Interviewer: What surface does the antibody cover on this TonB C-terminal domain-containing protein from Streptomycetaceae?

Designer: An exposed strand, the hydrophobic side of the neighbouring helix, and loops carrying acidic residues. All structures and binding effects here come from computation rather than measurement.

Interviewer: The target sequence is: MATYQPGVYAFAIVVSDPQRKVRPLEMRSNVTVDRPMTDQEIAQAIVTAAASDFPNEPVLHLRRPSYKLQLRRRH

The starting antibody Fv is: VH: QVQLQQSGAELAKPGASVNLSCKASGYIQVRNYIHWVKQRPGQGLEWIGYININNGKISYNQQFKDKATLTADKSSSTAYMQLSRLTYEDSSVYYCARLLWTVSGSGGYLDVWGTGTTVTVSS VL: DVLMTQIPLSLPVSLGDQASISCRSSQNLLDSKGNNLLEWYLQKPGQSPKLLIYKASNRASGVPDRFSGSGSGTDFTLKISRVEAEDLGVYYCFQTLHSPYTFGSGTKLEIK

In silico complex, binder last:
């Protein structure tokens, strides 16, 4: 499993319901990774932060969402 | 990809109010905080406050609490600042800037700034 | 409010000189996660401020490695190893641990 080093990353993430009961959400933004982290850890941090920003988006509050995360180091 | 477009220069009389806008473009943002900063001519920078465009959370510098009112329109990705009861001391350039957050939630910083809106208070 | 004191207020240099700017805060800027919430910004004449350093020592994207930040707690330093013409302007430190967030008074880097 890949470990991402500290740095600024552009991300694109799609958060989905494996049971297709709620609509998926696509988000694109930038974030600073401030310690070595796996893609799963980064995705969980993004979903947690997004749930605070968008408390009424059902897909962000699923217990076991699926995600597709793309990260690109900015430089 | 990310740009902050600030509204144009304002000329106002003492006692009036002005409304400034700061439009972000691009994708759905996470931790979508817009900060406002004042700079008097030839002077340093003063932090006014922030607003989260997505959920409306606000923090003010208490020095500006009775001067500035922050609002946001999520659908247009625009933050607004109203300056009320203008005096000559309010003549300044007003910047907006956007937070670039960290995964830990600690040490986010202002990575993208608008070009500023000049407000001139004159009789 | 946290007072941010910058020294010097004006720093005349020749191109190629090393420059050093001090920022002292009236309160500790180390947060519970071990990060110093201290940033450095450069404002060139007629421009918006631009981020140079965050968390006291991390260079922002695209900032040349001749810029380095150091310090912890209350005492912080920005160094420029070889000043270039594009480095001229006013440097501000900025703290984001204690509300209200506060800028230093600024240090003008200018040619002798």
């Amino acid at each position: 499993m890949a470990t991402y080093q500290p740095g600024v990353y552009a991300f694109a993430i799609v958060v989905s319901d494996p049971q297709r009961k709620v609509r998926p959400l696509e988000m694109r933004s930038n974030v600073t990774v401030d310690r070595p982290m796996t893609d799963q850890e980064i995705a969980q941090a993004i979903v947690t932060a997004a749930a605070s920003d968008f408390p009424n988006e059902p897909v962000l509050h699923l217990r076991r969402p699926s995600y597709k995360l793309q990260l690109r180091r900015r430089h | 990809q990310v740009q902050l477009q600030q509204s144009g220069a304002e000329l106002a009389k003492p006692g009036a109010s002005v409304n400034l806008s700061c439009k972000a473009s691009g994708y759905i943002q996470v931790r979508n905080y817009i900060h406002w900063v004042k700079q008097r001519p030839g002077q340093g920078l003063e932090w006014i406050g922030y607003i989260n465009i997505n959920n409306g959370k606000i923090s003010y510098n208490q020095q500006f609490k009775d001067k500035a009112t922050l609002t946001a329109d999520k659908s247009s990705s625009t933050a607004y600042m109203q300056l009320s009861r203008l005096t000559y001391e309010d003549s300044s350039v007003y910047y907006c800037a956007r937070l670039l957050w960290t995964v830990s939630g600690s040490g986010g910083y202002l990575d993208v700034w608008g070009t500023g809106t000049t407000v001139t208070v004159s009789s | 409010d946290v007072l941010m004191t910058q020294i010097p207020l004006s720093l005349p240099v020749s191109l190629g000189d090393q420059a050093s700017i001090s920022c002292r805060s009236s309160q500790n800027l180390l947060d519970s996660k071990g990060n110093n919430l201290l940033e450095w910004y450069l404002q060139k004449p007629g421009q918006s401020p631009k981020l140079l350093i965050y968390k006291a020592s991390n260079r922002a994207s695209g900032v040349p490695d001749r810029f380095s930040g150091s310090g912890s707690g209350t005492d912080f330093t920005l160094k420029i190893s070889r000043v270039e013409a594009e480095d001229l302007g006013v440097y501000y430190c900025f703290q984001t641990l204690h509300s209200p967030y506060t800028f230093g008074s600024g240090t003008k880097l200018e040619i002798k």

How do we refer to residues?

Designer: Numbering is sequential along each chain. Antibody residues carry VH or VL, and the others belong to the target. The incumbent is the best design so far, and each variant is built on it and compared with it.

Interviewer: What happens with VH Gln29Tyr + Trp101Leu + Tyr109Val?

Designer: It is predicted to bind far worse. Originally, VH Gln29 hydrogen-bonds to Ser29 and VH Tyr109 to Thr32, while VH Trp101 pairs with the strand and packs against Val31, Ile46 and Ala49. The variant has no reliable pose, so its contacts are unknown.

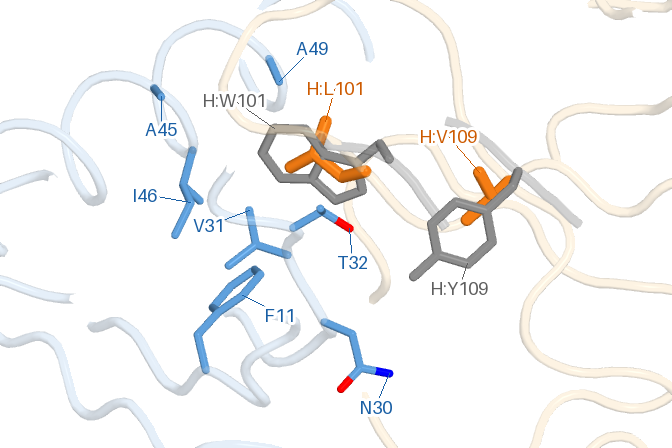
VH Trp101Leu and Tyr109Val near Val31, Thr32 and Ile46, with old side chains gray, new ones orange and target residues blue. These views use one predicted model apiece and draw its polar contacts as dashes; the text follows the consensus of the predictions, so the two can differ.

Interviewer: And VH Tyr27Lys + Asn55Asp?

Designer: This comes out far behind in the prediction. VH Lys27 only grazes Arg28, where tyrosine packed. VH Asp55 trades a hydrogen bond to the Ser52 backbone for a negative charge beside Asp53. Like charges may repel at both sites.

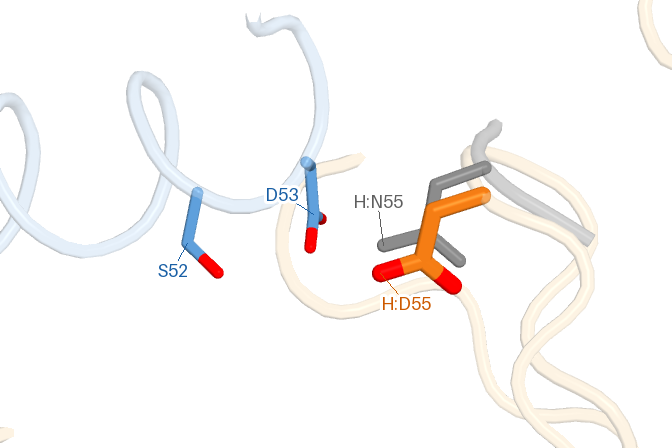
VH Asn55Asp beside Ser52 and Asp53.

Interviewer: What about VH Asn55Leu alone?

Designer: It is predicted to impair binding greatly. Leucine packs against Asp53 and Pro55, but its side chain cannot hydrogen-bond to Ser52. That suggests a neutral polar group matters more here than hydrophobic contact.

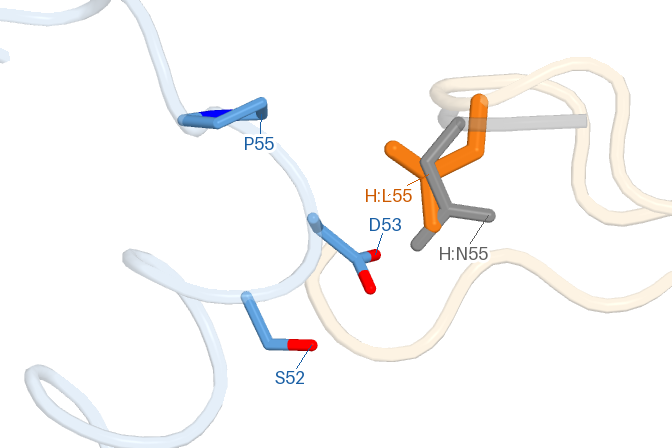
VH Asn55Leu with Ser52, Asp53 and Pro55.

Interviewer: How does VH Tyr27Gln + Asn52Lys fare?

Designer: The pair is predicted to bind much worse. VH Gln27 still meets Arg28, and VH Lys52 turns a hydrogen bond with Asp53 into a salt bridge. However, VH Ile28 loses Met27 and VH Asn32 loses its backbone bond to Asp53, perhaps outweighing the charge pair.

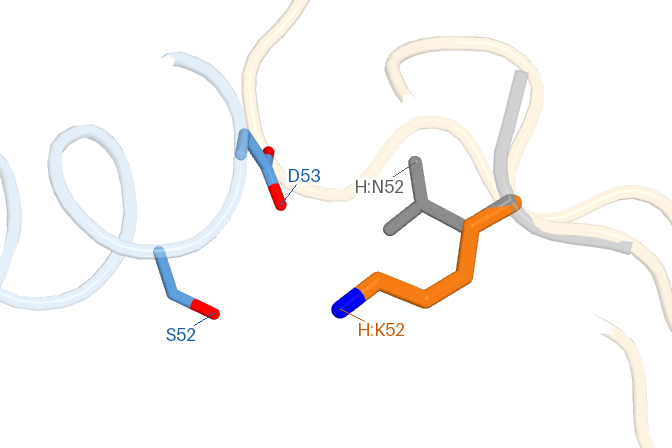
VH Asn52Lys near Ser52 and Asp53.

Interviewer: And VH Tyr27Trp + Ile28Leu + Leu100Tyr?

Designer: They are predicted to diminish binding sharply. VH Trp27 keeps Arg28, but VH Leu28 holds only Phe54, losing Met27. VH Tyr100 gains a hydrogen bond to Asn30 and gives up Val31. Reduced hydrophobic packing may be the cost.

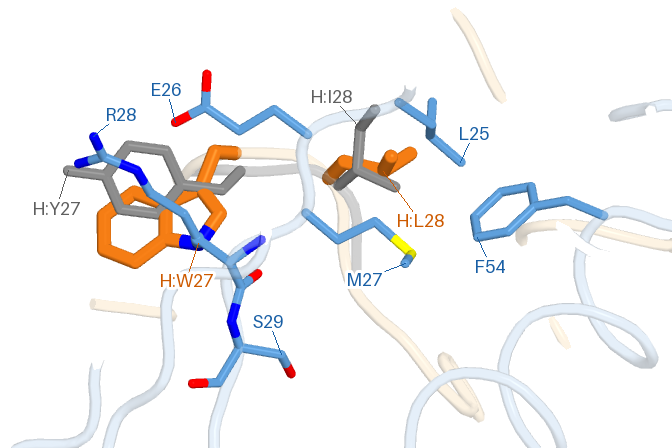
VH Ile28Leu and Tyr27Trp near Met27, Arg28 and Phe54.

Interviewer: What does VH Ile28Thr + Asn52Asp do?

Designer: In the prediction it comes out far behind. VH Thr28 leaves Met27 and Phe54 and just brushes Ser29. VH Asp52 puts an acid beside Asp53, where asparagine made a hydrogen bond. Repulsion could explain why other contacts with Asp53 and Phe54 also disappear.

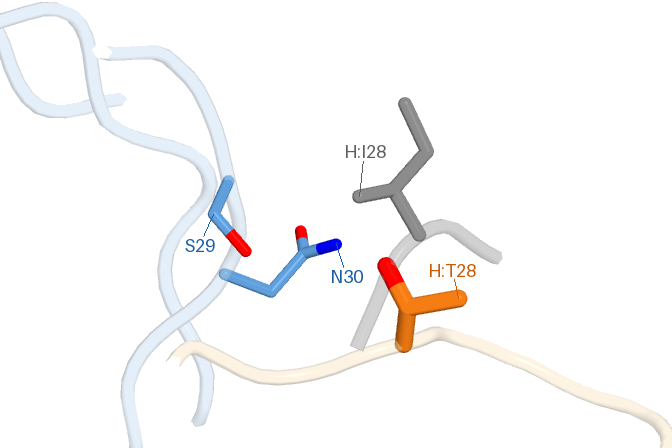
VH Ile28Thr near Ser29 and Asn30, with the old binder overlaid on the new pose.

Interviewer: Next, VH Gln29Phe + VL Ser61Thr?

Designer: That is predicted to bind worse. VL Thr61 turns a glancing contact with His75 into packing, but VH Phe29 loses the hydrogen bond to Ser29 and only skims the surface. VH Ile28 also loses Met27. The strand probably suits a polar partner here.

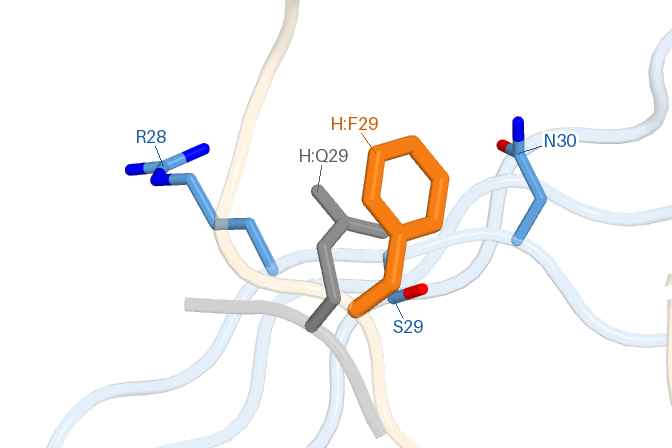
VH Gln29Phe beside Arg28, Ser29 and Asn30.

Interviewer: And VL Leu30Val?

Designer: It is predicted to improve binding and becomes the incumbent. Neither side chain touches the target consistently, so the contacts do not explain the gain.

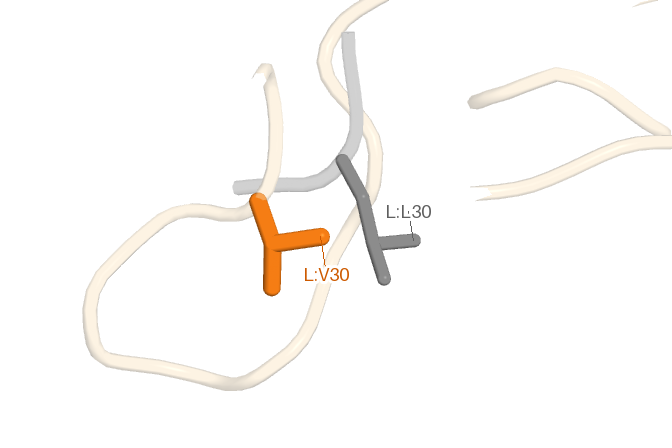
VL Leu30Val, with no target residue near enough to draw.

Interviewer: How about VH Ile28Gly + Thr102Phe?

Designer: Predicted binding is about the same, so the incumbent stays. VH Gly28 gives up Phe54, while VH Phe102 extends packing from Thr32 to Asp34. Hydrogen bonds around Arg28, Ser29 and Asp53 are reshuffled, and gains and losses may cancel.

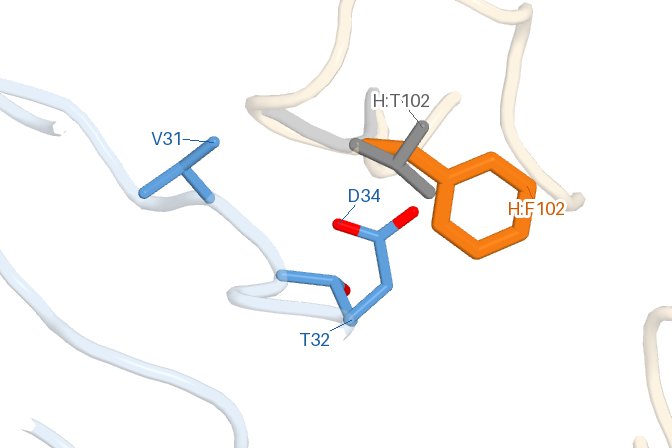
VH Thr102Phe by Val31, Thr32 and Asp34.

Interviewer: What of VH Ile28Leu + Val30Ile + VL Ser61Trp?

Designer: Together they are predicted to impair binding severely. VH Leu28 keeps Phe54, and VL Trp61 packs against His75. VH Ile30 still meets Phe11, Ala49 and Ala50 but loses a backbone bond to Ser29, and VH Leu100 loses Val31. The pocket may be too snug for isoleucine, though that mutation is not isolated.

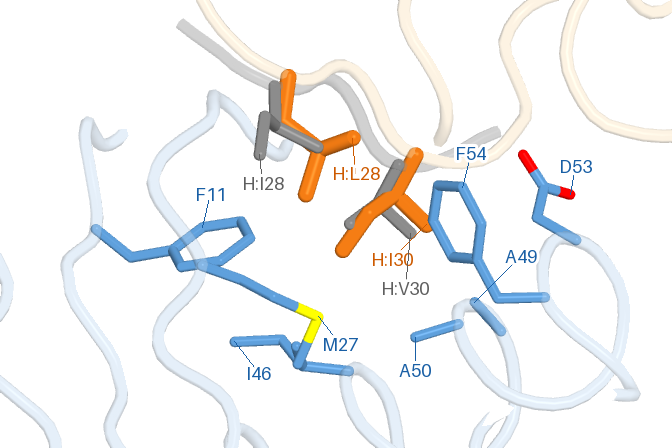
VH Val30Ile and Ile28Leu among Phe11, Ala49, Ala50 and Phe54.

Interviewer: And VH Ile28Phe + Asp111Glu?

Designer: This variant comes out ahead in the prediction, and both mutations are kept. VH Phe28 leaves Phe54 and lightly touches Arg28 and Ser29. VH Glu111 forms a salt bridge with Arg74, where aspartate had no stable contact, and VH Trp101 gains Ala45. Glutamate's longer reach is a plausible contributor.

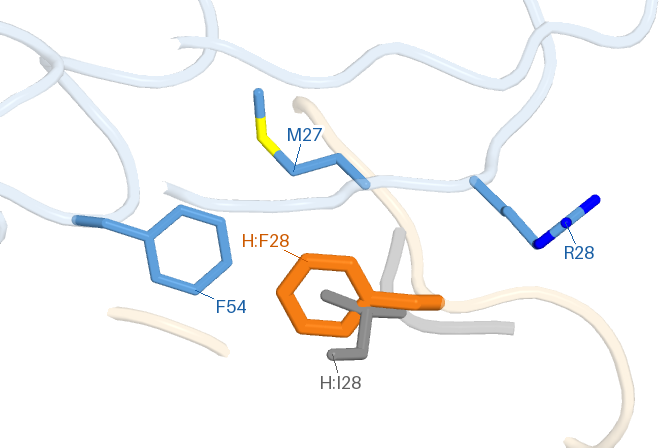
VH Ile28Phe near Met27, Arg28 and Phe54.

Interviewer: What follows from VH Tyr27Phe + Tyr109Arg?

Designer: It is predicted to bind far worse. VH Phe27 shifts from Arg28 to Asn30, and VH Arg109 loses the hydrogen bond to Thr32 without finding another partner. Packing by VH Val30 and VH Leu100 also recedes, suggesting that one or both tyrosines help seat the loops.

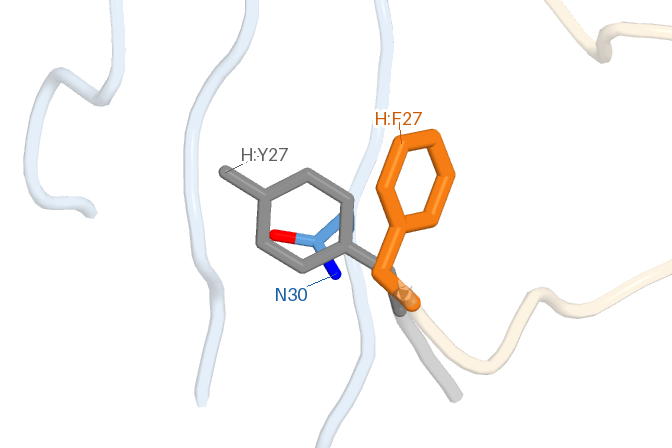
VH Tyr27Phe near Asn30, with the old binder overlaid on the new pose.

Interviewer: And VH Thr102Ile + Glu111Asp?

Designer: These are predicted to diminish binding. VH Ile102 packs against Thr32 and Asp34 without threonine's hydrogen bond to Asp34, and its neighbours gain contact with Ile42 and Met37. VH Asp111 loses the Arg74 salt bridge, a likely cost.

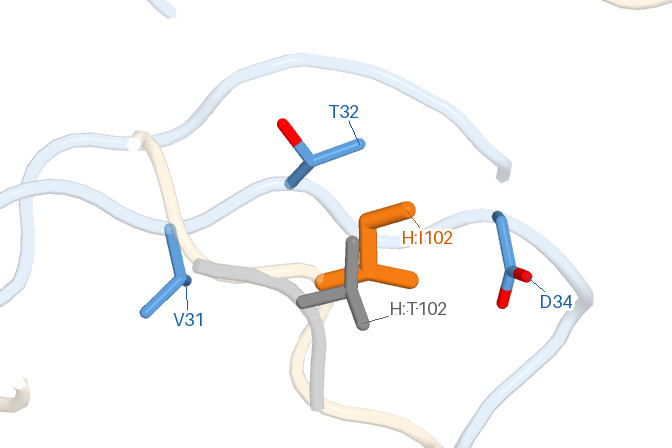
VH Thr102Ile beside Val31, Thr32 and Asp34.

Interviewer: How does VH Phe28Ile + Arg31Gly + Thr102Asn do?

Designer: It comes out far behind in the prediction. VH Ile28 stays in light contact with the strand, and VH Asn102 preserves the bond to Asp34. VH Gly31 keeps its backbone bond to Asp53 but has no side chain to cover Ala49, which may contribute. VH Trp101 also loses its bond to Asn30.

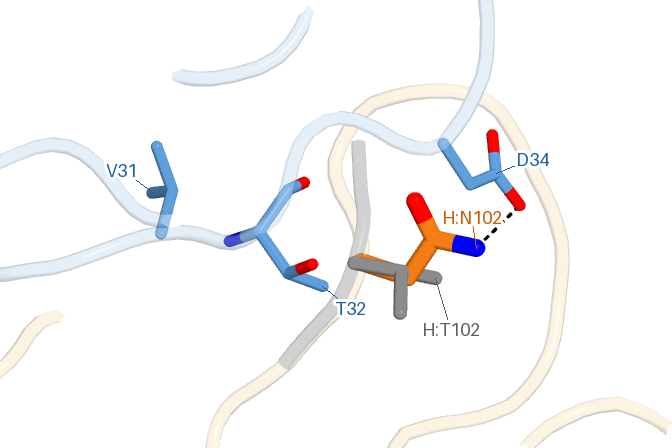
VH Thr102Asn with Val31, Thr32 and Asp34.

Interviewer: What about VH Asn55Ile + Leu100Ser + Val103Ile?

Designer: The prediction is for much worse binding. VH Ile103 adds packing on Thr32 and Ile42, but VH Ser100 abandons Val8, Asn30 and Val31, and VH Ile55 cannot bond to Ser52. The Arg74 salt bridge goes too. Those losses probably dominate.

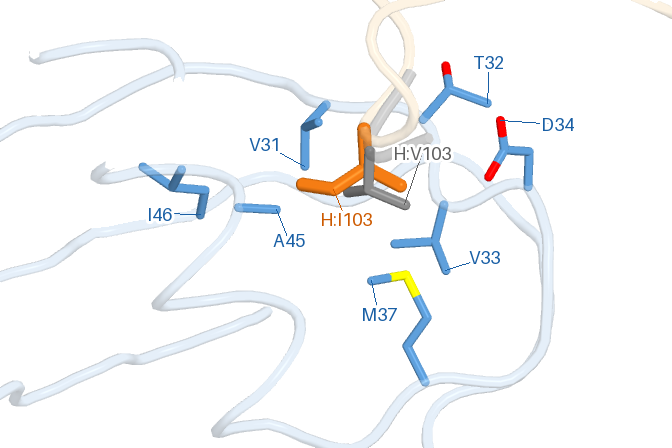
VH Val103Ile among Val33, Met37 and Ala45.

Interviewer: And VH Leu99Trp + Thr102Ile + Ser106Asp?

Designer: The trio is predicted to boost binding and is carried forward. VH position 99 has no lasting target contact before or after, and VH Asp106 loses serine's faint touch on Asp34. VH Ile102 again trades a hydrogen bond for packing on Asp34, while VH Val103 gains Ile42 and VH Ser104 gains Met37. That packing, now with VH Glu111 retained, may help, but no single mutation can be credited.

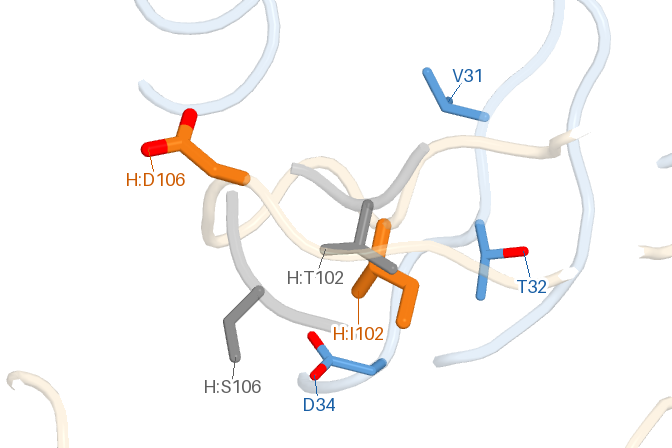
VH Thr102Ile and Ser106Asp near Val31, Thr32 and Asp34.

Interviewer: Which design is best overall?

Designer: That last one, carrying VH Ile28Phe + Leu99Trp + Thr102Ile + Ser106Asp + Asp111Glu + VL Leu30Val. It is predicted to bind far better than the start, with a confidently modelled interface.

Its sequence is: VH: QVQLQQSGAELAKPGASVNLSCKASGYFQVRNYIHWVKQRPGQGLEWIGYININNGKISYNQQFKDKATLTADKSSSTAYMQLSRLTYEDSSVYYCARWLWIVSGDGGYLEVWGTGTTVTVSS VL: DVLMTQIPLSLPVSLGDQASISCRSSQNLVDSKGNNLLEWYLQKPGQSPKLLIYKASNRASGVPDRFSGSGSGTDFTLKISRVEAEDLGVYYCFQTLHSPYTFGSGTKLEIK

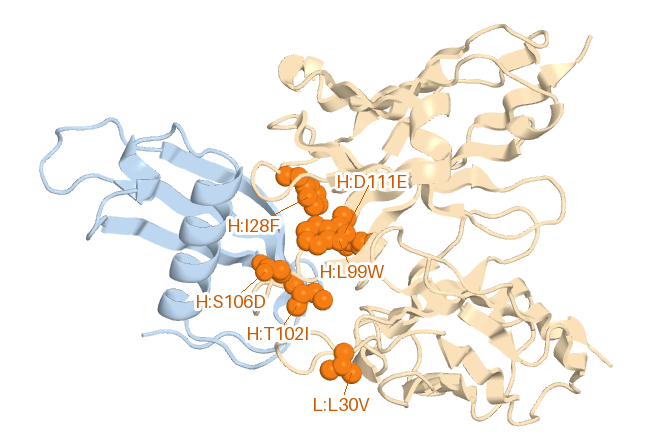
The final complex, target pale blue and binder pale orange, with side chains that differ from the start as orange spheres.

Interviewer: So what does this target want from a binder?

Designer: The predictions favor backbone pairing with Thr32 through VH Trp101 and VH Val103, whose hydrophobic side chains cover the strand and helix. They favor compact VH Val30 against Phe11, Ala49 and Ala50, and VH Leu100 over Val8 and Val31. Around these sit VH Tyr27 on Arg28, VH Arg31 on Ala49, and the hydrogen-bonding VH Gln29, VH Asn55 and VH Tyr109. At the rim, VH Glu111 pairs with Arg74 and VL Lys55 with Asp34. VH positions 28 and 102 appear more adaptable.

The predictions disfavor acids beside Asp53, hydrophobic replacements for VH Asn55, and variants that remove the tyrosines or strip away hydrophobic packing. Most of this evidence comes from combined mutations, so individual preferences remain inferences.